User: The target is an animal riboflavin kinase, with this sequence: MISVLPLLVSGKVVKGFGRGGKDLGCPTANLDDEVLENLPKSLICGVYYGLARVGNGEVYKTALSIGLNPHYGNERKTLEVHLIDFHVADFYGSEIRVLIVGFIREMTAFISLDHLKAAIANDIAVSKEELPAELVDKFKIEYFSE

The starting antibody Fv, with each chain numbered sequentially, is: VH: DVQLQESGPSLVKPSQTLSLTCSVTGDSMSFPNWSWIRKFPGNRLEYMGYVRYFTPPKYNPSLKSRISITRDTSKNQYYLDLNSVTTEDTATYYCANFQLRYWGQGTLVTVSA VL: DIVLTQSPATLSVTPGNSVSLSCRASQSISPFLHWYQQKSHESPRLLIKAASERVSGIPSRFSGSGSGTDFTLSINSVETEDFGMYFCQQYLGLKFTFGGGTKLEIK

A model of the two together, with the target as the first chain:
């Protein structure tokens, strides 16, 4: 058995199909379909923590989700990245490099916006706790030095 | 489908180390996070900790000085070592996946002189 | 530490009647709560995830509700195979704790 994580993916930031960044209070990025077609089939849908870099900018911690888009009949995977402490205003069309590091939880159907916001806050807290500075520095060298 | 099975001694003497093995088979083996849980007499469940692939294991703080969870991915096995046991460590021990969706059948370990 | 308090400790019911089992958290954990059933000599079985989402294959007589600190597992028209232990479990921040359990027994 060989683990599929950590997994490095790269693509372009596109508009999302579900949870909007304004309603969630944090910036989100969706990756284009070419990235999604190359994800390992063993990578289950769920919420993950990891690292991301937009363009040639700084590396940020992320909480990200891999899901199926019910708007398209659940046939297309989505990869939605929540950039933690990211404050750059216009990033659609930018290149993004994402390192998917570990699993947080299964996807959940939320009954309210308040539950969704609480879930995102928890995912962010987990990402921060699971990515201490020493590990982030190691991953920057291995995956983000170019 | 994932299948889990615990193995190890059913009787351990006080002050010794309790050592258990979890053998895992099935489709979800690519996910590296696996847990140990125990159930005391009187039906109280305690989450003990889990092993992670690229970072150190994470343990229940109440066990931190005594517990070790390790893995051998070539054998698809995960291990629990609990040091310096007392009669209060008598419990049924379960391994489970990280999401606690799939559980082993459990193994009763009695700590007795 | 997040403490989960389940009540009652024991609930006696005649088959066919409906029951509600309570789980109260020491802080808000919504919606990060699972419900498990454990029958004698069996491992725990996940019934409800994320407070209200029934796991595939679980009978529709089981339902979960609640938010914040207060959560309920409801069993509509209890059947004889439903007797056993029921546990809630929270997973906020990947820090897992269990409630003390409710024993559902025949009256």
């Amino acid at each position: 058995m060989i683990s599929v994580l950590p997994l490095l993916v790269s693509g372009k930031v596109v508009k999302g199909f579900g949870r909007g960044g304004k309603d969630l209070g944090c910036p989100t990025a969706n990756l284009d379909d070419e990235v999604l077609e190359n994800l390992p089939k063993s990578l289950i849908c769920g919420v993950y923590y990891g690292l991301a870099r937009v363009g040639n900018g700084e590396v940020y911690k992320t909480a990200l989700s891999i899901g199926l888009n019910p708007h398209y009949g659940n046939e297309r995977k989505t990869l939605e990245v929540h950039l933690i402490d990211f404050h750059v205003a216009d990033f659609y069309g930018s290149e993004i490099r994402v390192l998917i590091v570990g699993f947080i939880r299964e996807m959940t159907a939320f009954i309210s916006l308040d539950h969704l916001k609480a879930a995102i806050a928890n995912d962010i807290a987990v990402s921060k706790e699971e990515l201490p500075a020493e590990l982030v520095d190691k991953f920057k060298i291995e995956y983000f030095s170019e | 489908d994932v299948q889990l099975q615990e193995s190890g001694p059913s009787l351990v003497k006080p002050s010794q180390t309790l050592s258990l093995t979890c053998s895992v088979t099935g489709d979800s083996m690519s996910f590296p996070n696996w847990s140990w849980i125990r159930k005391f007499p009187g039906n109280r469940l305690e989450y003990m900790g889990y092993v992670r692939y690229f970072t150190p294991p994470k343990y229940n703080p109440s066990l931190k000085s005594r517990i070790s969870i390790t893995r051998d991915t070539s054998k698809n096995q995960y291990y629990l070592d609990l040091n310096s046991v007392t009669t209060e460590d008598t419990a049924t021990y379960y391994c489970a996946n990280f999401q606690l969706r799939y559980w082993g059948q459990g193994t009763l370990v009695t700590v007795s002189a | 530490d997040i403490v989960l308090t389940q009540s009652p400790a024991t609930l006696s019911v005649t088959p066919g009647n409906s029951v509600s089992l309570s789980c109260r958290a020491s802080q808000s954990i919504s919606p990060f709560l699972h419900w498990y059933q454990q029958k004698s000599h069996e491992s725990p079985r996940l019934l409800i995830k994320a407070a209200s989402e029934r796991v595939s294959g679980i009978p529709s007589r089981f339902s979960g509700s609640g938010s914040g600190t207060d959560f309920t597992l409801s069993i509509n028209s209890v059947e004889t195979e439903d007797f056993g232990m029921y546990f809630c479990q929270q997973y906020l921040g990947l820090k897992f704790t269990f409630g003390g359990g409710t024993k559902l027994e025949i009256k």

Advisor: All structures here, and all judgements of whether binding rises, falls or holds, come from computation rather than measurement.

User: The first round changes heavy asparagine 33 to methionine, arginine 52 to tryptophan and phenylalanine 54 to tyrosine. Is predicted binding stronger or weaker?

Advisor: Much weaker. In the starting design, heavy Asn33 grazes the target's Phe103, Arg52 forms a salt bridge with its Glu130, and Phe54 rests on its Leu5 and Pro6. The variant cannot be placed reliably on the target. Losing the charge pair is a plausible cause, but the substitutions cannot be judged separately here.

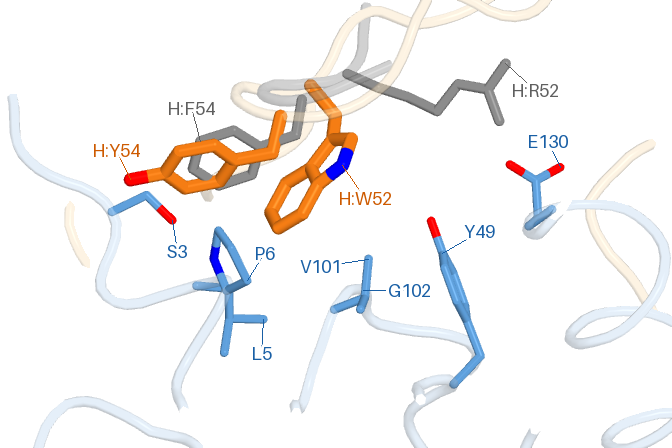
Heavy arginine 52 to tryptophan and phenylalanine 54 to tyrosine, with old side chains gray, new ones orange, and target residues including Leu5, Pro6 and Glu130 blue. Each close-up shows one of several predicted models, with close polar atoms joined by dashes; the description keeps to bonds found in a majority of the models.

User: Does heavy arginine 52 to methionine, alone, favour or disfavour binding?

Advisor: It is predicted to disfavour binding strongly. Methionine is long and flexible but uncharged, so it cannot form the salt bridge to the target's Glu130, and no dependable pose emerges. Arg52 appears to be an anchor.

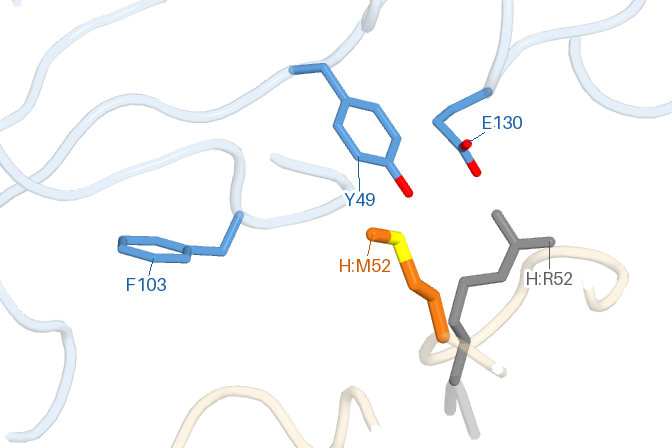
Heavy arginine 52 to methionine, with target Tyr49, Phe103 and Glu130.

User: Can heavy tyrosine 53 to phenylalanine out-bind the parent sequence, the best design so far?

Advisor: No, the prediction is a tie, so the parent stays. Tyr53 lies against the target's Ser3, while phenylalanine, lacking the hydroxyl, makes no lasting contact. Neither the hydroxyl nor that contact seems to contribute much.

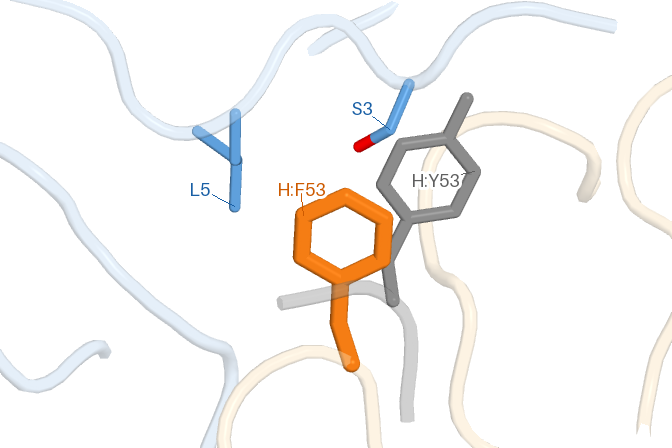
Heavy tyrosine 53 to phenylalanine, with target Ser3 and Leu5.

User: Where does heavy phenylalanine 31 to alanine stand relative to the parent?

Advisor: Level in predicted binding, and it is not kept. The ring in CDR-H1 touches the target's Ile44 and Phe103, whereas alanine reaches nothing consistently. Light Leu94 also loses contact with target Ile104. Even so, the ring appears dispensable.

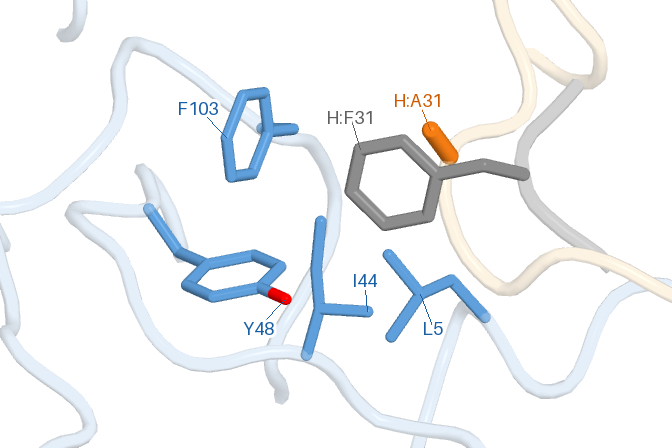
Heavy phenylalanine 31 to alanine, with target Ile44 and Phe103.

User: Take heavy tyrosine 53 to isoleucine, heavy phenylalanine 54 to tyrosine and light leucine 92 to phenylalanine together. Stronger or weaker?

Advisor: Weaker, as modelled. The original residues meet the target at Ser3, at Leu5 and Pro6, and at Asn122, respectively. The variant's placement is too uncertain to give new contacts. Both designs containing heavy Tyr54 fall behind, but each has other substitutions, so the tyrosine cannot be singled out.

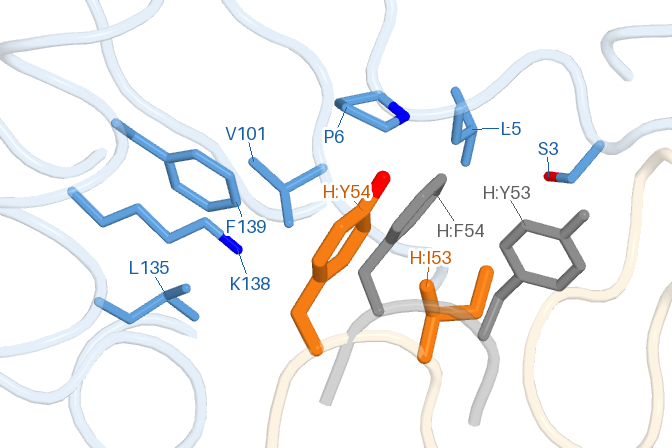
Heavy tyrosine 53 to isoleucine and phenylalanine 54 to tyrosine, with target Ser3, Leu5, Pro6 and Val101.

User: How does heavy arginine 52 to lysine affect binding?

Advisor: It disfavours predicted binding. Lysine keeps the positive charge, yet the model finds no reliable pose. The fall is smaller than with methionine, suggesting that charge helps but that pairing with the target's Glu130 also needs arginine's reach or its broad, hydrogen-bonding guanidinium group.

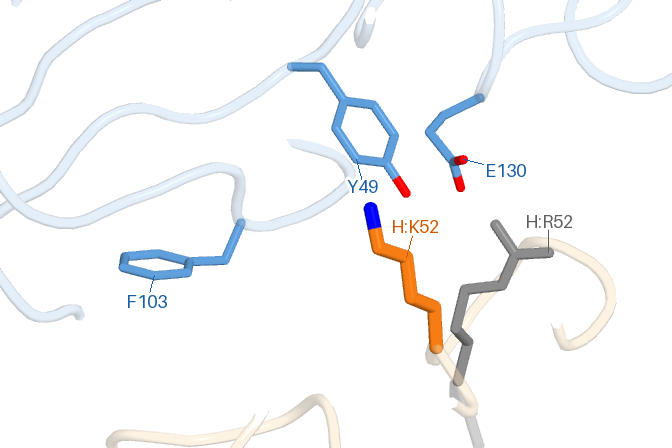
Heavy arginine 52 to lysine, with target Tyr49, Phe103 and Glu130.

User: Can light alanine 51 to leucine beat the parent?

Advisor: Yes, it is predicted to, and it becomes the parent sequence. Ala51 in CDR-L2 has no steady contact, and the longer leucine just brushes the target's His115. Meanwhile light Phe32 loses target Arg105, and light Leu94 loses target Ile104. These contacts do not readily explain the gain.

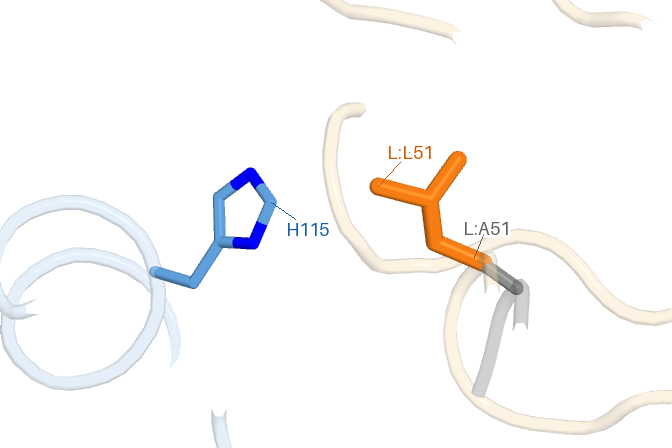
Light alanine 51 to leucine, with target His115.

User: Where does light serine 30 to lysine stand against this new parent?

Advisor: Far behind in predicted binding. Ser30 in CDR-L1 hydrogen-bonds to His115 on a target helix, and with lysine the complex has no trustworthy arrangement. A long, charged side chain probably cannot reproduce that short-range bond.

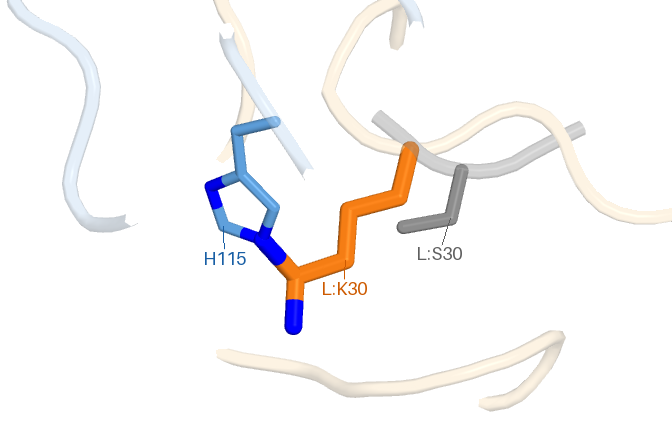
Light serine 30 to lysine, with target His115.

User: Is binding stronger or weaker with light proline 31 to valine?

Advisor: Neither; it is computed to be about equal, and proline stays. Pro31 sits against the target's Phe110 and His115, while valine meets Thr108 and Phe110. Light Ser30 switches its hydrogen bond to the backbone of His115, and light Phe32 regains target Arg105. Either compact nonpolar residue seems to serve.

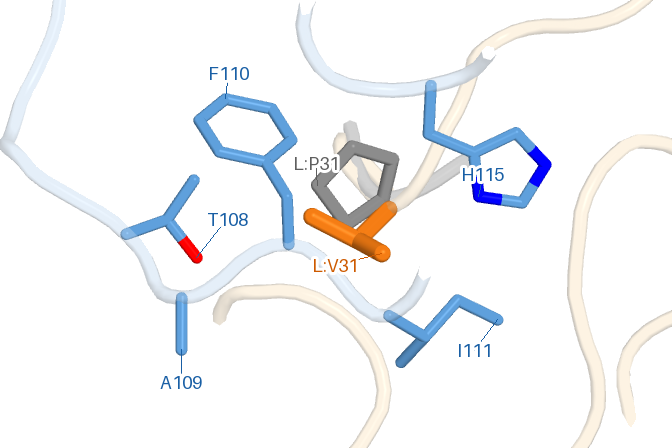
Light proline 31 to valine, with target Thr108, Phe110 and His115.

User: Do heavy serine 30 to arginine, threonine 55 to arginine and glutamine 99 to proline together favour or disfavour binding?

Advisor: They strongly favour predicted binding, and all three enter the parent sequence. Heavy Thr55 simply touches the target's Leu135, whereas Arg55 forms a salt bridge with Glu130 and hydrogen-bonds to that residue's backbone and to target Tyr49. Heavy Arg30 leans on target Ser42, replacing serine's hydrogen bond to its backbone. In CDR-H3, Gln99 contacts target Phe103 and bonds to the Ile104 backbone, while Pro99 rests on Glu106.

Elsewhere, heavy Pro32, Phe54 and Thr73 pick up target Ile44, Phe139 and Met1, respectively. Heavy Phe31 loses Ile44, and heavy Lys58 loses its salt bridge to Glu129. Another arginine beside the acidic Glu130 makes chemical sense, but no one substitution can take the credit.

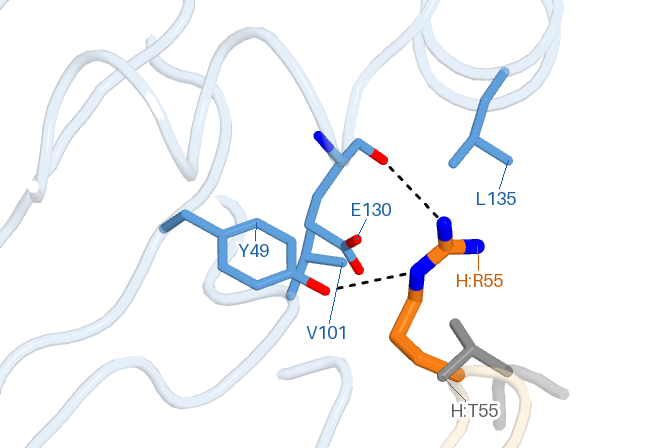
Heavy threonine 55 to arginine, with target Tyr49, Glu130 and Leu135.

User: Can light leucine 94 to glutamate out-bind that parent?

Advisor: No, it is predicted to fall far short. Leu94 in CDR-L3 nestles against the target's Ile104, Val126 and Glu130, and the variant has no convincing pose. Glutamate would put a charge on a greasy patch beside another acid, probably costing both desolvation and repulsion.

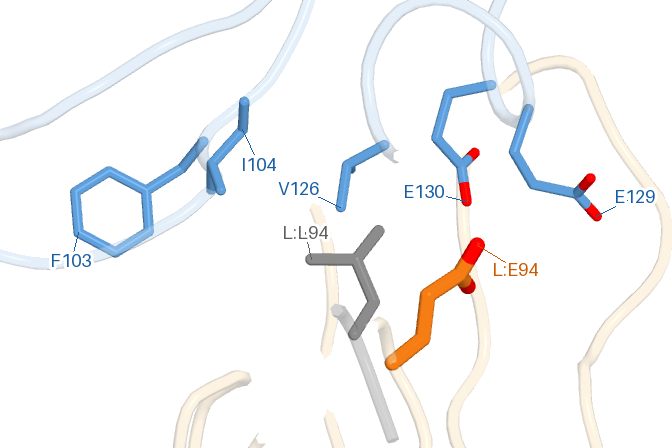
Light leucine 94 to glutamate, with target Ile104, Val126, Glu129 and Glu130.

User: Where does light glutamate 53 to valine rank?

Advisor: Behind the parent in predicted binding. Glu53 skims the target's Thr108 and Ala109, and valine skims only Ala109. The salt bridge from heavy Arg101 to target Glu106 also disappears, as does heavy Thr73's contact with target Met1. The cost may be partly indirect, though a polar side chain plausibly suits this loop better.

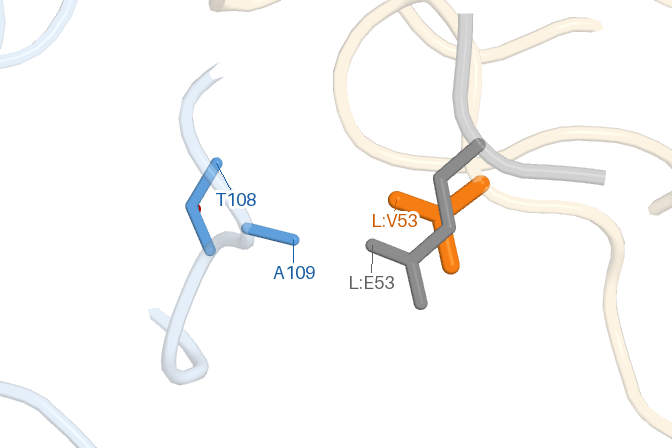
Light glutamate 53 to valine, with target Thr108 and Ala109.

User: Stronger or weaker for light glycine 93 to threonine?

Advisor: Much weaker, by prediction. The backbone of Gly93 hydrogen-bonds to the target's Asn122, and the threonine variant cannot be positioned with confidence. A branched side chain may crowd the helix, or prevent a loop shape that glycine allows.

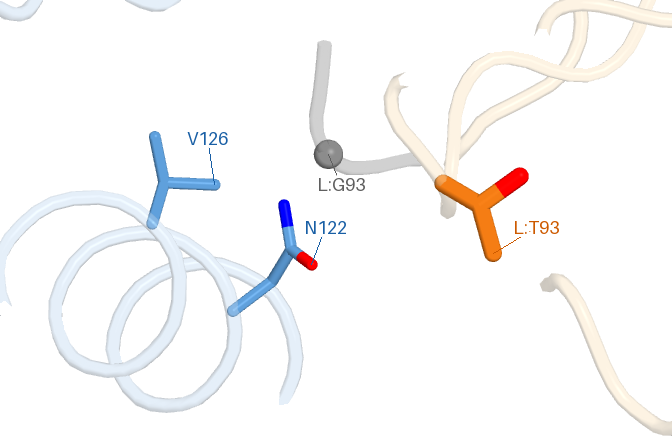
Light glycine 93 to threonine, with target Asn122 and Val126.

User: Does heavy tyrosine 53 to leucine help or hinder binding?

Advisor: It is predicted to help, and leucine joins the parent sequence. Tyr53 here contacts the target's Ile2 and Ser3, while leucine contacts Ser3 and Leu5. Heavy Val24 gains target Met1, heavy Phe31 regains Ile44, and heavy Pro32 moves from Ile44 to Leu5. Heavy Arg55 gives up its hydrogen bonds to target Tyr49 and the Glu130 backbone.

Leucine may fit this N-terminal stretch more snugly than a ring. Hydrophobicity alone seems insufficient, since phenylalanine only ties, and isoleucine is untested on its own.

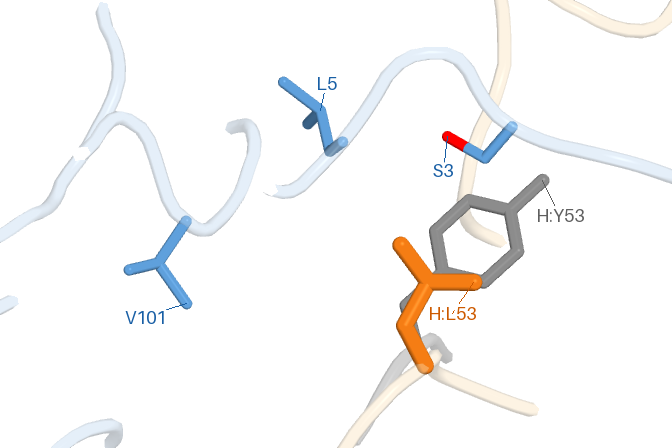
Heavy tyrosine 53 to leucine, with target Ser3, Leu5 and Val101.

User: Can heavy phenylalanine 54 to valine out-bind the parent?

Advisor: No, they tie in the predictions, so phenylalanine remains. Both touch the target's Leu5, Pro6 and Val101, but only the ring reaches Leu135 and Phe139. Heavy Pro32 returns from target Leu5 to Ile44. Heavy Arg55 trades target Pro132 and the Glu129 backbone for Tyr49 and the Glu130 backbone. Covering the nearer part of this hydrophobic patch appears to be enough.

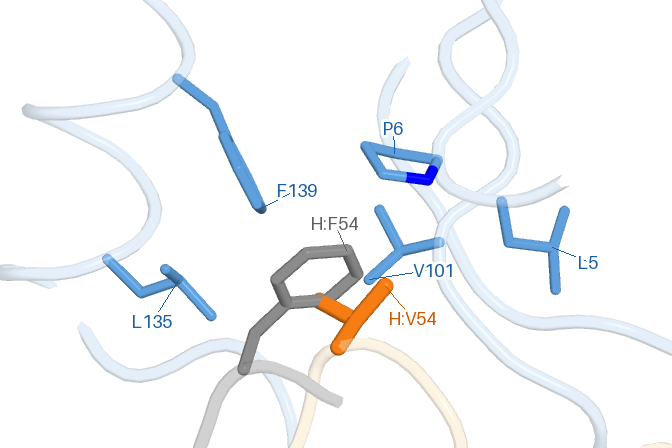
Heavy phenylalanine 54 to valine, with target Leu5, Pro6, Val101, Leu135 and Phe139.

User: Which design comes out best overall?

Advisor: The one carrying light Leu51 and heavy Arg30, Leu53, Arg55 and Pro99. It has a confidently modelled interface and is predicted to bind far better than the start. Its sequence is: VH: DVQLQESGPSLVKPSQTLSLTCSVTGDSMRFPNWSWIRKFPGNRLEYMGYVRLFRPPKYNPSLKSRISITRDTSKNQYYLDLNSVTTEDTATYYCANFPLRYWGQGTLVTVSA VL: DIVLTQSPATLSVTPGNSVSLSCRASQSISPFLHWYQQKSHESPRLLIKALSERVSGIPSRFSGSGSGTDFTLSINSVETEDFGMYFCQQYLGLKFTFGGGTKLEIK

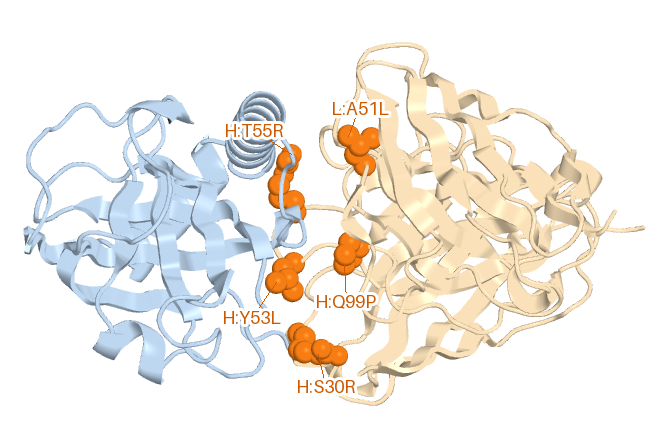
The final complex, with the target pale blue, the binder pale orange and side chains that differ from the start as orange spheres.

User: What does this target want from a binder?

Advisor: The predictions favour arginine at heavy 52, paired with the target's Glu130; even lysine falls short. They also favour heavy Arg55 beside target Glu129 and Glu130, though only as tested together with heavy Arg30 and Pro99. The target's Leu5, Pro6 and Val101 suit nonpolar partners: leucine at heavy 53, and phenylalanine or valine at heavy 54.

On the light chain, they favour serine at 30 for target His115, glycine at 93 for Asn122, and leucine at 94 for Ile104 and Val126. Light Leu51 helps for unclear reasons. Light Glu53 is worth keeping, and in the final model it hydrogen-bonds to target Thr108 and the Ala109 backbone. Nearby, light Lys49 and heavy Arg101 form salt bridges with target Glu106.

Heavy 31 tolerates alanine, and light 31 tolerates valine. The changes to avoid, on these predictions, are replacing heavy Arg52, putting a long charged residue at light 30, adding bulk at light 93, placing an acid at light 94, and swapping light Glu53 for valine.